A phenylalanine on a strand of the target, a bacterial toluene monooxygenase, sat in the middle of this binding site. It offered an aromatic ring to pack against, with backbone groups around it available for hydrogen bonds.

Target sequence: MMSEEVAGVYDRVGPVLQAGTVTNAIIAAIKDLNKDVMVVDRGAYVRVLVPQCCVVTRSAIEKHLGRPFRFPGELETVMSAFKGSLQLNQEDAAWRFAVRTRKSG

Starting minibinder, 81 residues: MIKKISKKEIKKLFRKYVKYAKKNPGITVEYIEDGLIVNVKQFSNGDILFTAREEEYNELVASLRITKDGKIIIELFYEEQ

Structure prediction before any mutation:
Amino acid sequence: MMSEEVAGVYDRVGPVLQAGTVTNAIIAAIKDLNKDVMVVDRGAYVRVLVPQCCVVTRSAIEKHLGRPFRFPGELETVMSAFKGSLQLNQEDAAWRFAVRTRKSG
Amino acid sequence: MIKKISKKEIKKLFRKYVKYAKKNPGITVEYIEDGLIVNVKQFSNGDILFTAREEEYNELVASLRITKDGKIIIELFYEEQ
């Protein structure tokens, strides 16, 4: 019998982040600000998944990092992929369930 | 069916969607093609990040980043076994 972790059909969203100290602080910040956070560690990168909406703020990251954080630039640097519709500004990021559009369909 | 895609195929797929990234700054738009969900986002530094994931289990298949100076960086995620 399989005891596999399955992402299922949930509209889970969030970043894929390169492993490292910055990423650890981002993950901690995401856990502070969101419910039902799923973290999948793949060694070189970490996938973070939250149902429907994942949010993170510069201040929450700085709390865990212990230094000023260049937002969104340092986030953009470590984020190698993401799921959902991403909105970024100078203070926060949000990954939201995106409206699907079929091209040529 | 597991969606294995070559680097050539990911580049071809990405080129189809570059213009949509530029038309939708600030948000990601998702498209579905042949069982793949394609999303694209232009970053504040000018980079464009393209990702593809399979529709059935929502698992990442590949990503491609075009830097503002034109370099292309590709990652393939399905090689985990």
């Amino acid at each position: 019998m399989m005891s596999e972790e399955v992402a299922g059909v949930y509209d889970r969203v969030g970043p894929v982040l390169q492993a490292g100290t910055v990423t650890n602080a981002i993950i901690a910040a995401i856990k502070d600000l969101n419910k039902d956070v799923m973290v999948v560690d793949r060694g070189a990168y970490v996938r973070v998944l939250v149902p429907q909406c994942c949010v993170v703020t510069r201040s929450a990251i700085e709390k865990h990092l212990g230094r000023p954080f260049r937002f969104p630039g340092e986030l953009e640097t470590v984020m190698s992929a993401f799921k959902g519709s991403l909105q970024l500004n100078q203070e926060d990021a949000a990954w939201r369930f995106a409206v699907r559009t079929r091209k040529s369909g | 069916m597991i969606k294995k895609i070559s680097k050539k195929e990911i580049k071809k797929l990405f080129r189809k969607y570059v213009k949509y990234a530029k038309k939708n700054p600030g948000i990601t738009v998702e498209y579905i093609e042949d069982g793949l969900i394609v999303n694209v986002k232009q970053f504040s530094n000018g980079d464009i990040l393209f990702t593809a994931r399979e529709e059935e289990y929502n698992e990442l298949v590949a990503s491609l980043r075009i830097t503002k100076d034109g370099k292309i960086i590709i990652e393939l995620f399905y090689e985990e076994q």

That residue was Phe82, and the binder laid its strands and loops across it. All structures and outcomes here came from computation, with no affinity ever measured. Every substitution was made in the binder, and each trial was compared with the parent, meaning the best design up to that point.

## Trial 1: Tyr31Lys, Asn58Lys

Tyr31 rested against target Thr101, while Asn58 touched target Lys83 and hydrogen-bonded to it through its own backbone. In silico, changing both to lysine was expected to lower affinity sharply. No reliable binding pose emerged. Added positive charge near target Lys83 and Arg100 may have been unfavorable, although neither substitution was tested alone.

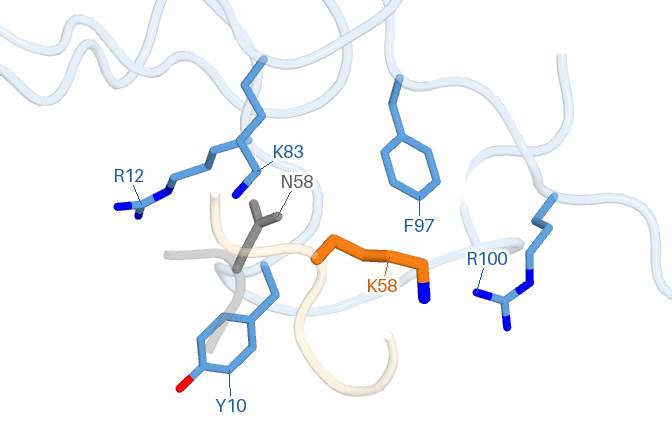
Asn58Lys near target Tyr10, Lys83 and Arg100, with the old side chain gray, the new one orange and target residues blue. Only one of the repeated predictions is pictured each time, with dashes for its possible hydrogen bonds; some don't hold up in repeat predictions, and the text doesn't count them.

## Trial 2: Glu55Trp, Ser63His

Glu55, in a loop, only grazed target Arg100, and Ser63, on strand 4, hydrogen-bonded to the backbone of target Ser80. With these substitutions, predicted binding was far down on the parent. The complex could not be modelled with confidence. Histidine may have been too large for a spot where serine reached the target's main chain.

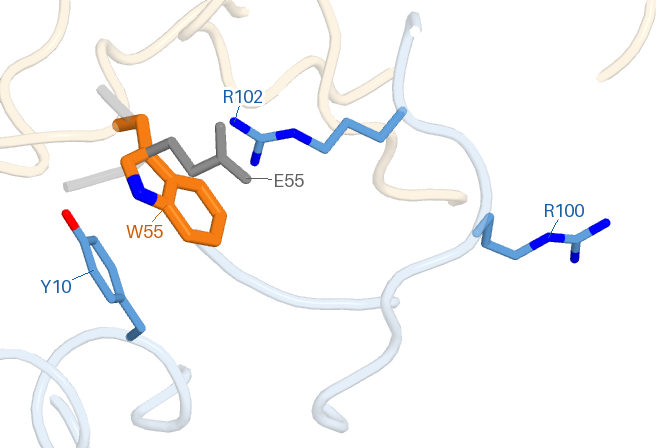
Glu55Trp with target Tyr10, Arg100 and Arg102.

## Trial 3: Phe43Ile, Leu60Ile, Arg65Leu

Phe43 packed against target Glu76 and Met79, and Arg65 hydrogen-bonded to the backbones of that same pair. Leu60 touched target Val16 and Lys83. The predicted interface came out much worse than the parent's, with no dependable pose. Leucine cannot make arginine's side-chain hydrogen bonds, which was one plausible cause.

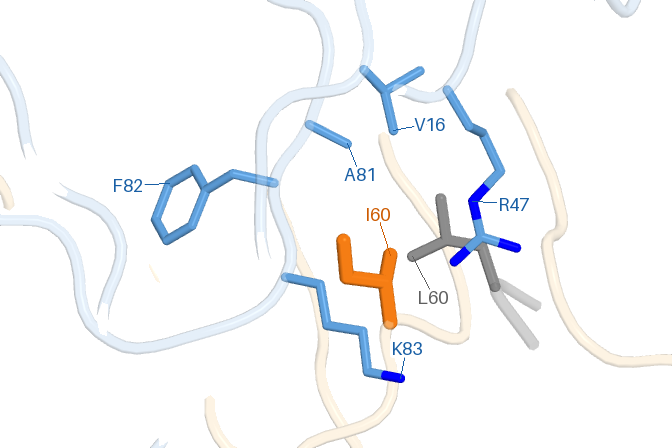
Leu60Ile among target Val16, Arg47 and Lys83.

## Trial 4: Phe43Ala, Tyr57Ile, Arg65Phe

Phe43 and Arg65, the two partners of target Glu76 and Met79, changed along with Tyr57, a loop residue without a stable contact. The calculation pointed to a large loss of affinity. It left the binder's placement uncertain, possibly because aromatic packing and hydrogen bond donors were taken from the same patch at once.

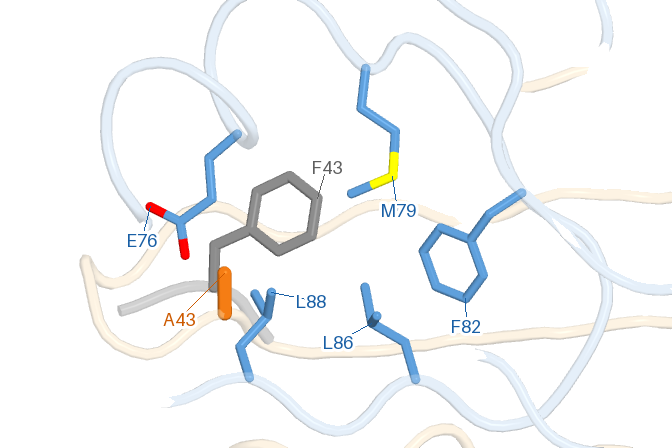
Phe43Ala, overlaid on the parent's pose, near target Glu76, Met79 and Phe82.

## Trial 5: Phe43Ala, Ser63Glu, Phe77Trp

In the parent, Phe43 lay against target Glu76 and Met79, Ser63 bonded to the target's Ser80 backbone, and Phe77 leaned on target Tyr45. Modelled binding fell steeply, and no trustworthy pose was found. A cavity at position 43 or a crowded carboxylate at 63 could have been responsible, as could the larger ring at 77.

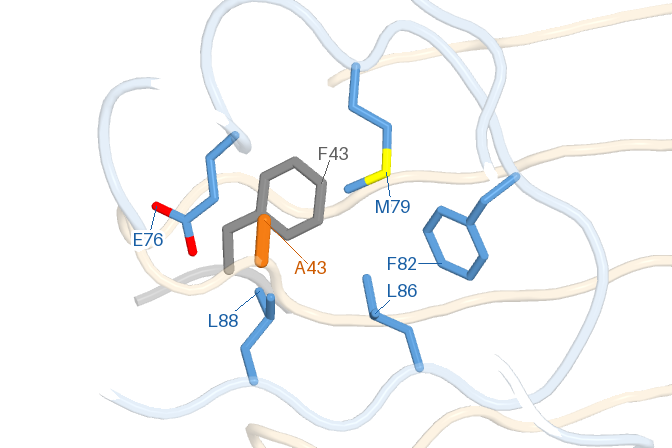
Phe43Ala, placed on the parent's pose, with target Glu76, Met79, Leu86 and Leu88.

## Trial 6: Leu60Ala, Glu75Pro

Leu60 on strand 4 contacted target Val16 and Lys83, whereas Glu75 in a loop hardly reached target Ser80. The computed interface was better than the parent's, and both substitutions were carried forward.

Ala60 made a backbone hydrogen bond to target Arg47, and Pro75 settled against target Ser80. Binder Leu76 also took over from Phe77 against target Tyr45. The smaller alanine may have let the strand approach more closely while proline stiffened the loop, but their contributions could not be separated.

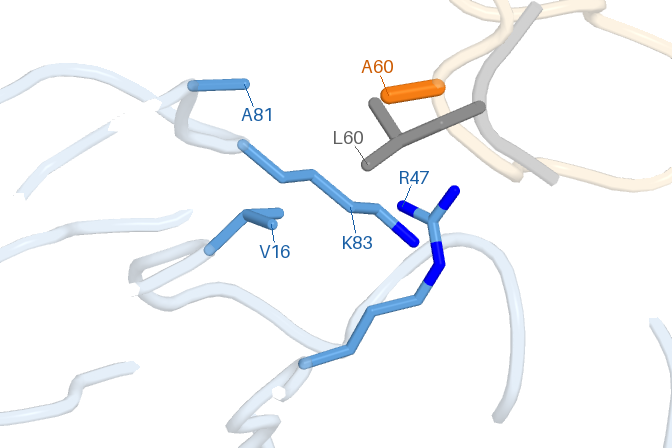
Leu60Ala with target Val16, Arg47, Ala81 and Lys83.

## Trial 7: Asn39Tyr, Lys41His

Both original residues sat on strand 2 and touched target Phe82, and Asn39 also hydrogen-bonded to its backbone. In silico, the pair lowered affinity. Tyr39 spread over target Phe82, Lys83 and Gly84, and His41 met target Phe82 and Leu86. The hydrogen bonds from binder positions 39 and 60 disappeared, however, and the extra packing perhaps failed to compensate.

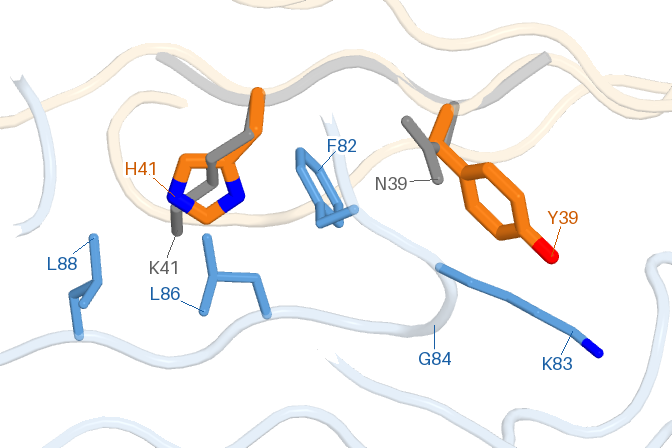
Asn39Tyr and Lys41His around target Phe82, Lys83, Gly84 and Leu86.

## Trial 8: Asn39Tyr, Lys41Met, Tyr78Asp

The same two neighbors of target Phe82 changed, together with Tyr78, a loop residue lacking a consistent contact. Predicted binding was down against the parent. Tyr39 covered target Phe82 and Gly84, Met41 reached target Leu86 and Leu88, and Asp78 just brushed target Arg42. Losing the Asn39 hydrogen bond, and binder Ile32's contact with target Arg102, may have outweighed these additions.

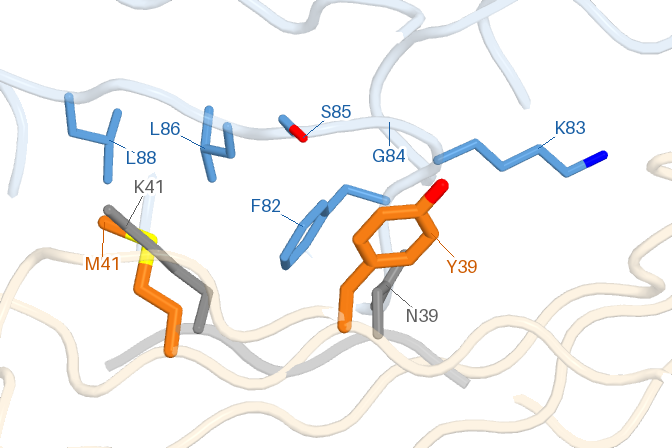
Asn39Tyr and Lys41Met beside target Phe82, Gly84, Leu86 and Leu88.

## Trial 9: Glu30Asp, Glu55Asp

Glu30 lightly touched target Gly84 and Arg100, while Glu55 formed salt bridges with target Arg100 and Arg102. With both acids shortened, the interface was predicted to be worse than the parent's.

Asp30 gained a salt bridge to target Arg100, but Asp55 scarcely reached Arg102. The binder shifted, bringing its Tyr57 onto target Tyr10 while Thr28 lost target Phe82 and Leu86, and Arg53 lost target Lys83. Since charge was unchanged, side-chain reach probably mattered.

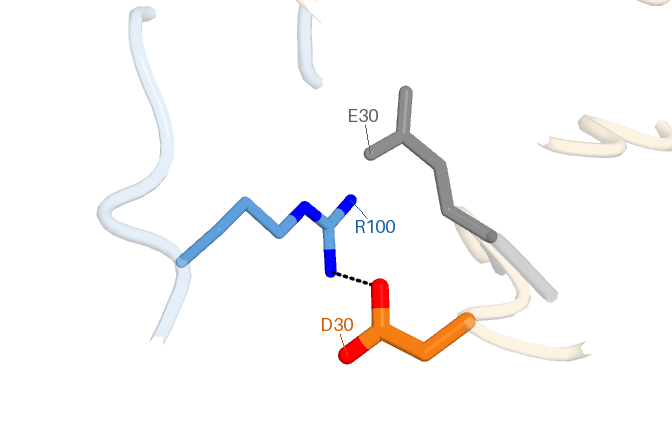
Glu30Asp and target Arg100, with the parent binder overlaid on the new pose.

## Trial 10: Asn39Met, Leu49Thr, Glu59Ser

Asn39 bonded to the target's Phe82 backbone, Leu49 on strand 3 lay over target Ser80 and Phe82, and Glu59 paired with target Arg47. Affinity was computed to drop heavily, and the model gave no convincing pose. Disturbing a hydrogen bond, central hydrophobic packing and a salt bridge together was probably too much.

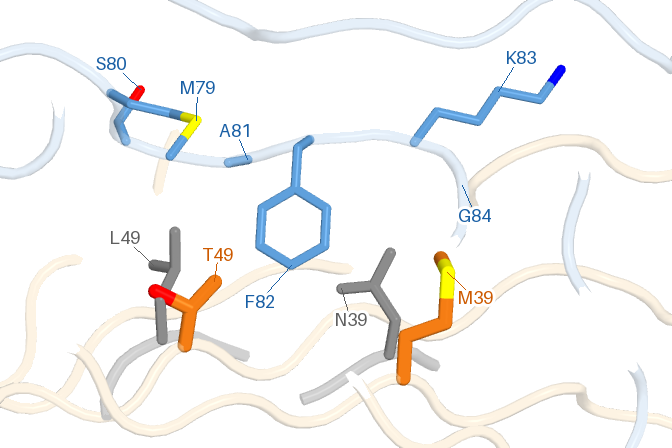
Leu49Thr and Asn39Met along target Ser80, Ala81, Phe82 and Lys83.

## Trial 11: Ala60Trp, Arg65Phe

Ala60 used its backbone to bond to target Arg47, and Arg65 engaged the backbones of target Glu76 and Met79. These substitutions left predicted binding far below the parent's, without a reliable pose. Tryptophan may have crowded the strand, and phenylalanine offered no replacement for arginine's hydrogen bond donors.

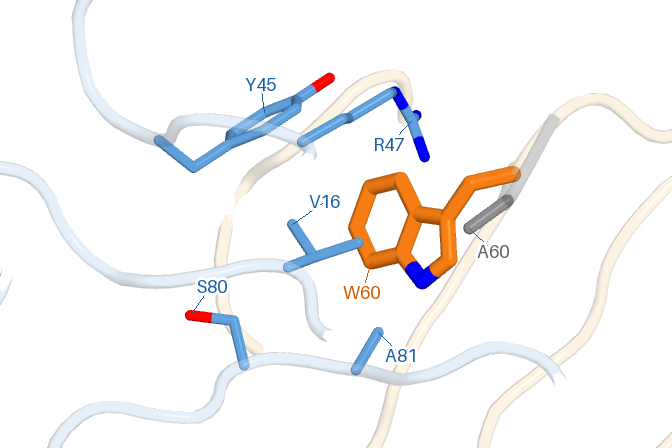
Ala60Trp, superimposed on the parent's pose, near target Val16, Tyr45 and Arg47.

## Trial 12: Ile32Tyr, Ser63Ile

Ile32 on strand 1 touched target Arg102. Ser63 bonded to the target's Ser80 backbone and sat against Ala81. The modelled interface was much poorer than the parent's, and too uncertain to read contacts from. All three replacements of Ser63 were larger and lacked its hydroxyl, suggesting a tight polar site, though each came with other changes.

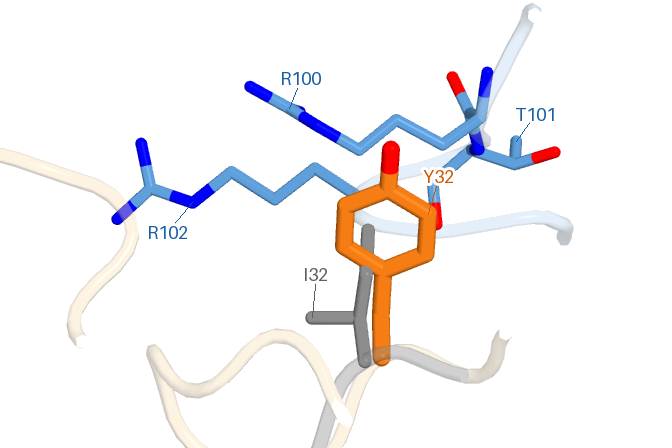
Ile32Tyr, overlaid on the parent's pose, with target Arg100, Thr101 and Arg102.

## Trial 13: Leu36Phe, Lys41Met

On strand 2, Leu36 had no lasting target contact, and Lys41 lay against target Phe82. In silico, the pair raised affinity, and this variant became the parent.

Met41 contacted target Phe82, Leu86 and Leu88, while Phe36 stayed off the interface. Binder Phe43 gained target Phe82, and binder Leu76 gained target Val16. A flexible, uncharged methionine plausibly suited this hydrophobic patch better than lysine. It was not tested alone, though, and had not been enough in trial 8.

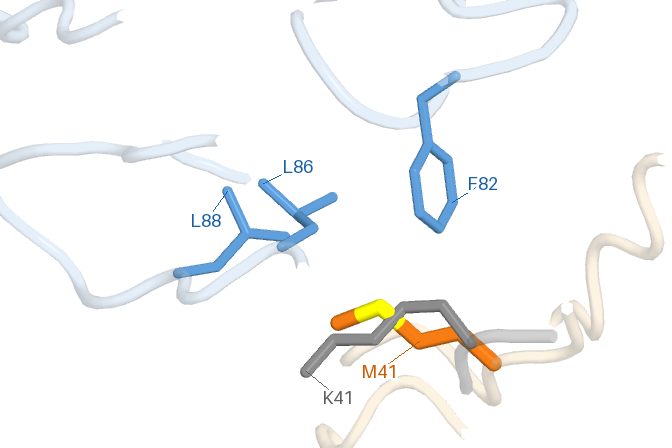
Lys41Met with target Phe82, Leu86 and Leu88.

## Trial 14: Thr28Leu, Glu33Asp

Thr28, in a loop, touched target Phe82 and Ser85 and hydrogen-bonded to the Leu86 backbone. Glu33 had no regular partner on the target. Computed binding was down relative to the parent.

Leu28 kept the packing but lost the hydrogen bond. Binder Met41 and Phe43 came off target Phe82, and binder Leu49 off target Ala81, although Phe43 picked up target Leu88. These losses may have gone uncompensated in this combination.

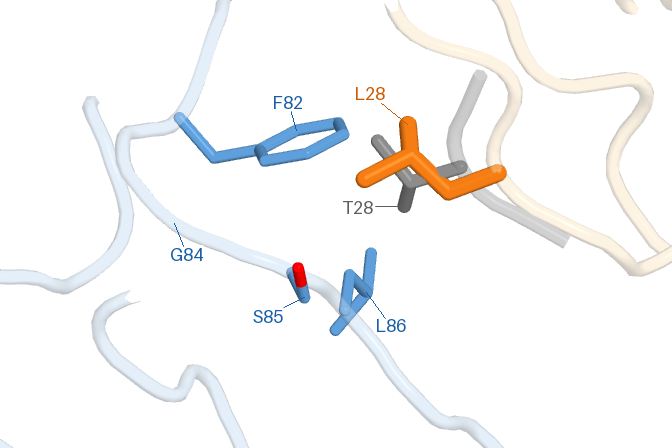
Thr28Leu near target Phe82, Ser85 and Leu86.

## Trial 15: Thr28Leu, Tyr31Phe, Asn39Tyr

Thr28 and Asn39 both touched target Phe82 and bonded to the target backbone, at Leu86 and Phe82 respectively. Tyr31 no longer made a persistent contact. The predicted interface was about equal to that of the parent, which was retained.

Leu28 and Tyr39 both packed against target Phe82, with Tyr39 also bonding to its backbone, and Phe31 remained uninvolved. Binder Met41, Phe43 and Leu49 lost the same contacts as in trial 14, so tyrosine may have offset a cost of Leu28.

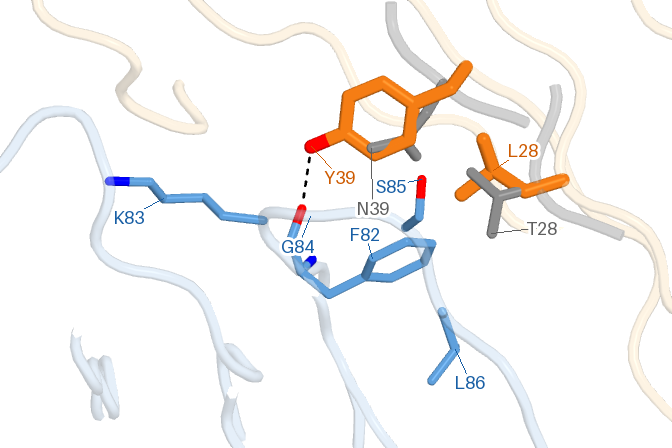
Thr28Leu and Asn39Tyr around target Phe82, Gly84 and Leu86.

## Trial 16: Thr28Leu, Asn39Tyr, Arg53Leu

Thr28 and Asn39, flanking target Phe82, now changed along with Arg53, which rested on target Lys83 from strand 3. The model predicted higher affinity, and all three substitutions were kept.

Leu28 contacted target Phe82 and Ser85, Tyr39 covered target Phe82 and Gly84, and Leu53 stayed on target Lys83. Other contacts changed as in trial 14. Leucine probably preserved packing against the lysine while removing a positive charge from beside a basic surface. Comparison with trial 15 pointed toward Arg53Leu, though those variants also differed at position 31.

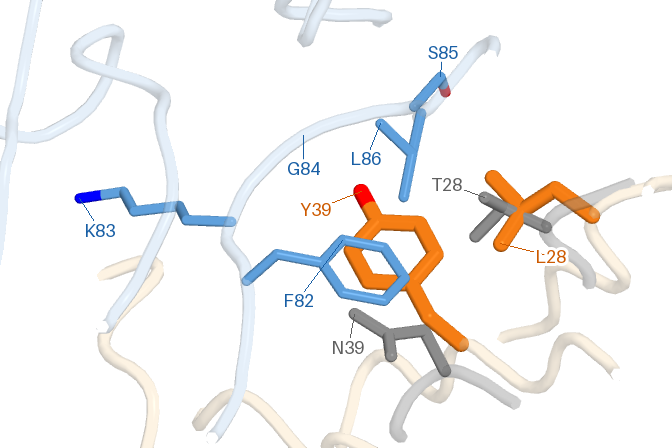
Thr28Leu and Asn39Tyr with target Phe82, Lys83, Gly84 and Ser85.

## Trial 17: Lys22Arg, Glu33Asp, Glu54Asp

Lys22 on helix 2, Glu33 on strand 1 and Glu54 on strand 3 all lacked stable target contacts. Predicted binding was up on the parent, so the substitutions were carried forward. The new residues made no stable contacts either, leaving the gain unexplained.

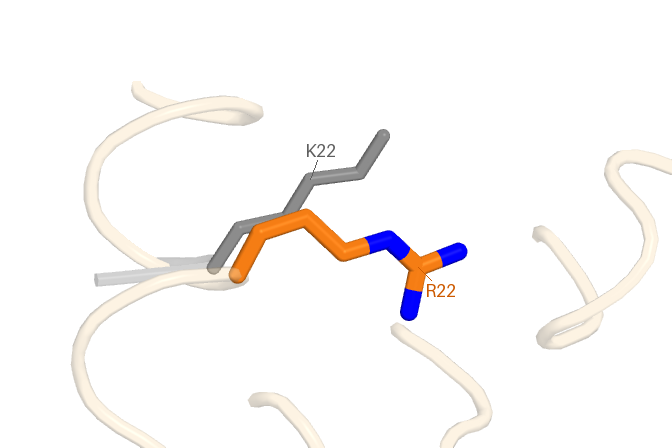
Lys22Arg, with no target residue near enough to be drawn.

## The resulting design

The trial 17 variant was the best overall, with a confidently modelled interface predicted to be far better than the starting one.

Final sequence: MIKKISKKEIKKLFRKYVKYARKNPGILVEYIDDGFIVYVMQFSNGDILFTALDEEYNEAVASLRITKDGKIIIPLFYEEQ

It carried Lys22Arg, Thr28Leu, Glu33Asp, Leu36Phe, Asn39Tyr, Lys41Met, Arg53Leu, Glu54Asp, Leu60Ala and Glu75Pro.

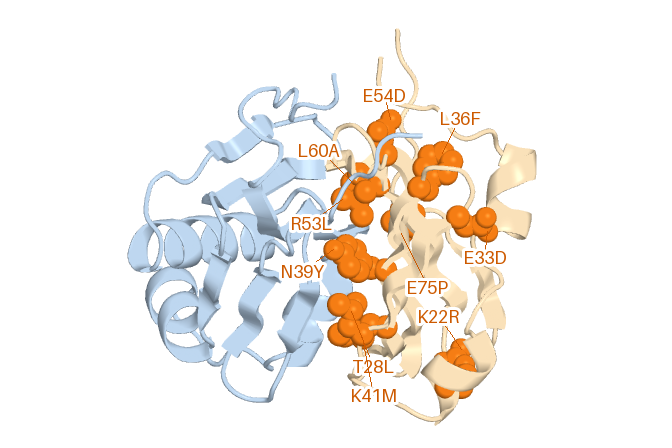
The whole final complex, with the target pale blue, the binder pale orange and side chains that differ from the start as orange spheres.

The predictions favored hydrophobic cover over target Phe82, Leu86 and Leu88, supplied by binder Leu28, Tyr39, Met41, Phe43 and Leu49. Context mattered, since Leu28 and Tyr39 featured in a gain only when joined by an uncharged Leu53 against target Lys83.

Around that core, they favored small residues close to the target: Ala60 at target Arg47, and Ser63 and Pro75 at target Ser80. They also favored keeping binder Arg65 to bond with the target's Glu76 and Met79 backbones, and glutamates at 30 and 59, which ended up paired with target Arg100 and Lys83.

The changes to avoid, all judged in combination, were adding positive charge near target Lys83 and Arg100, shortening the acids at binder positions 30 and 55, putting bulk at 60 or 63, shrinking Phe43 or Leu49, and replacing Arg65 with a hydrophobic side chain.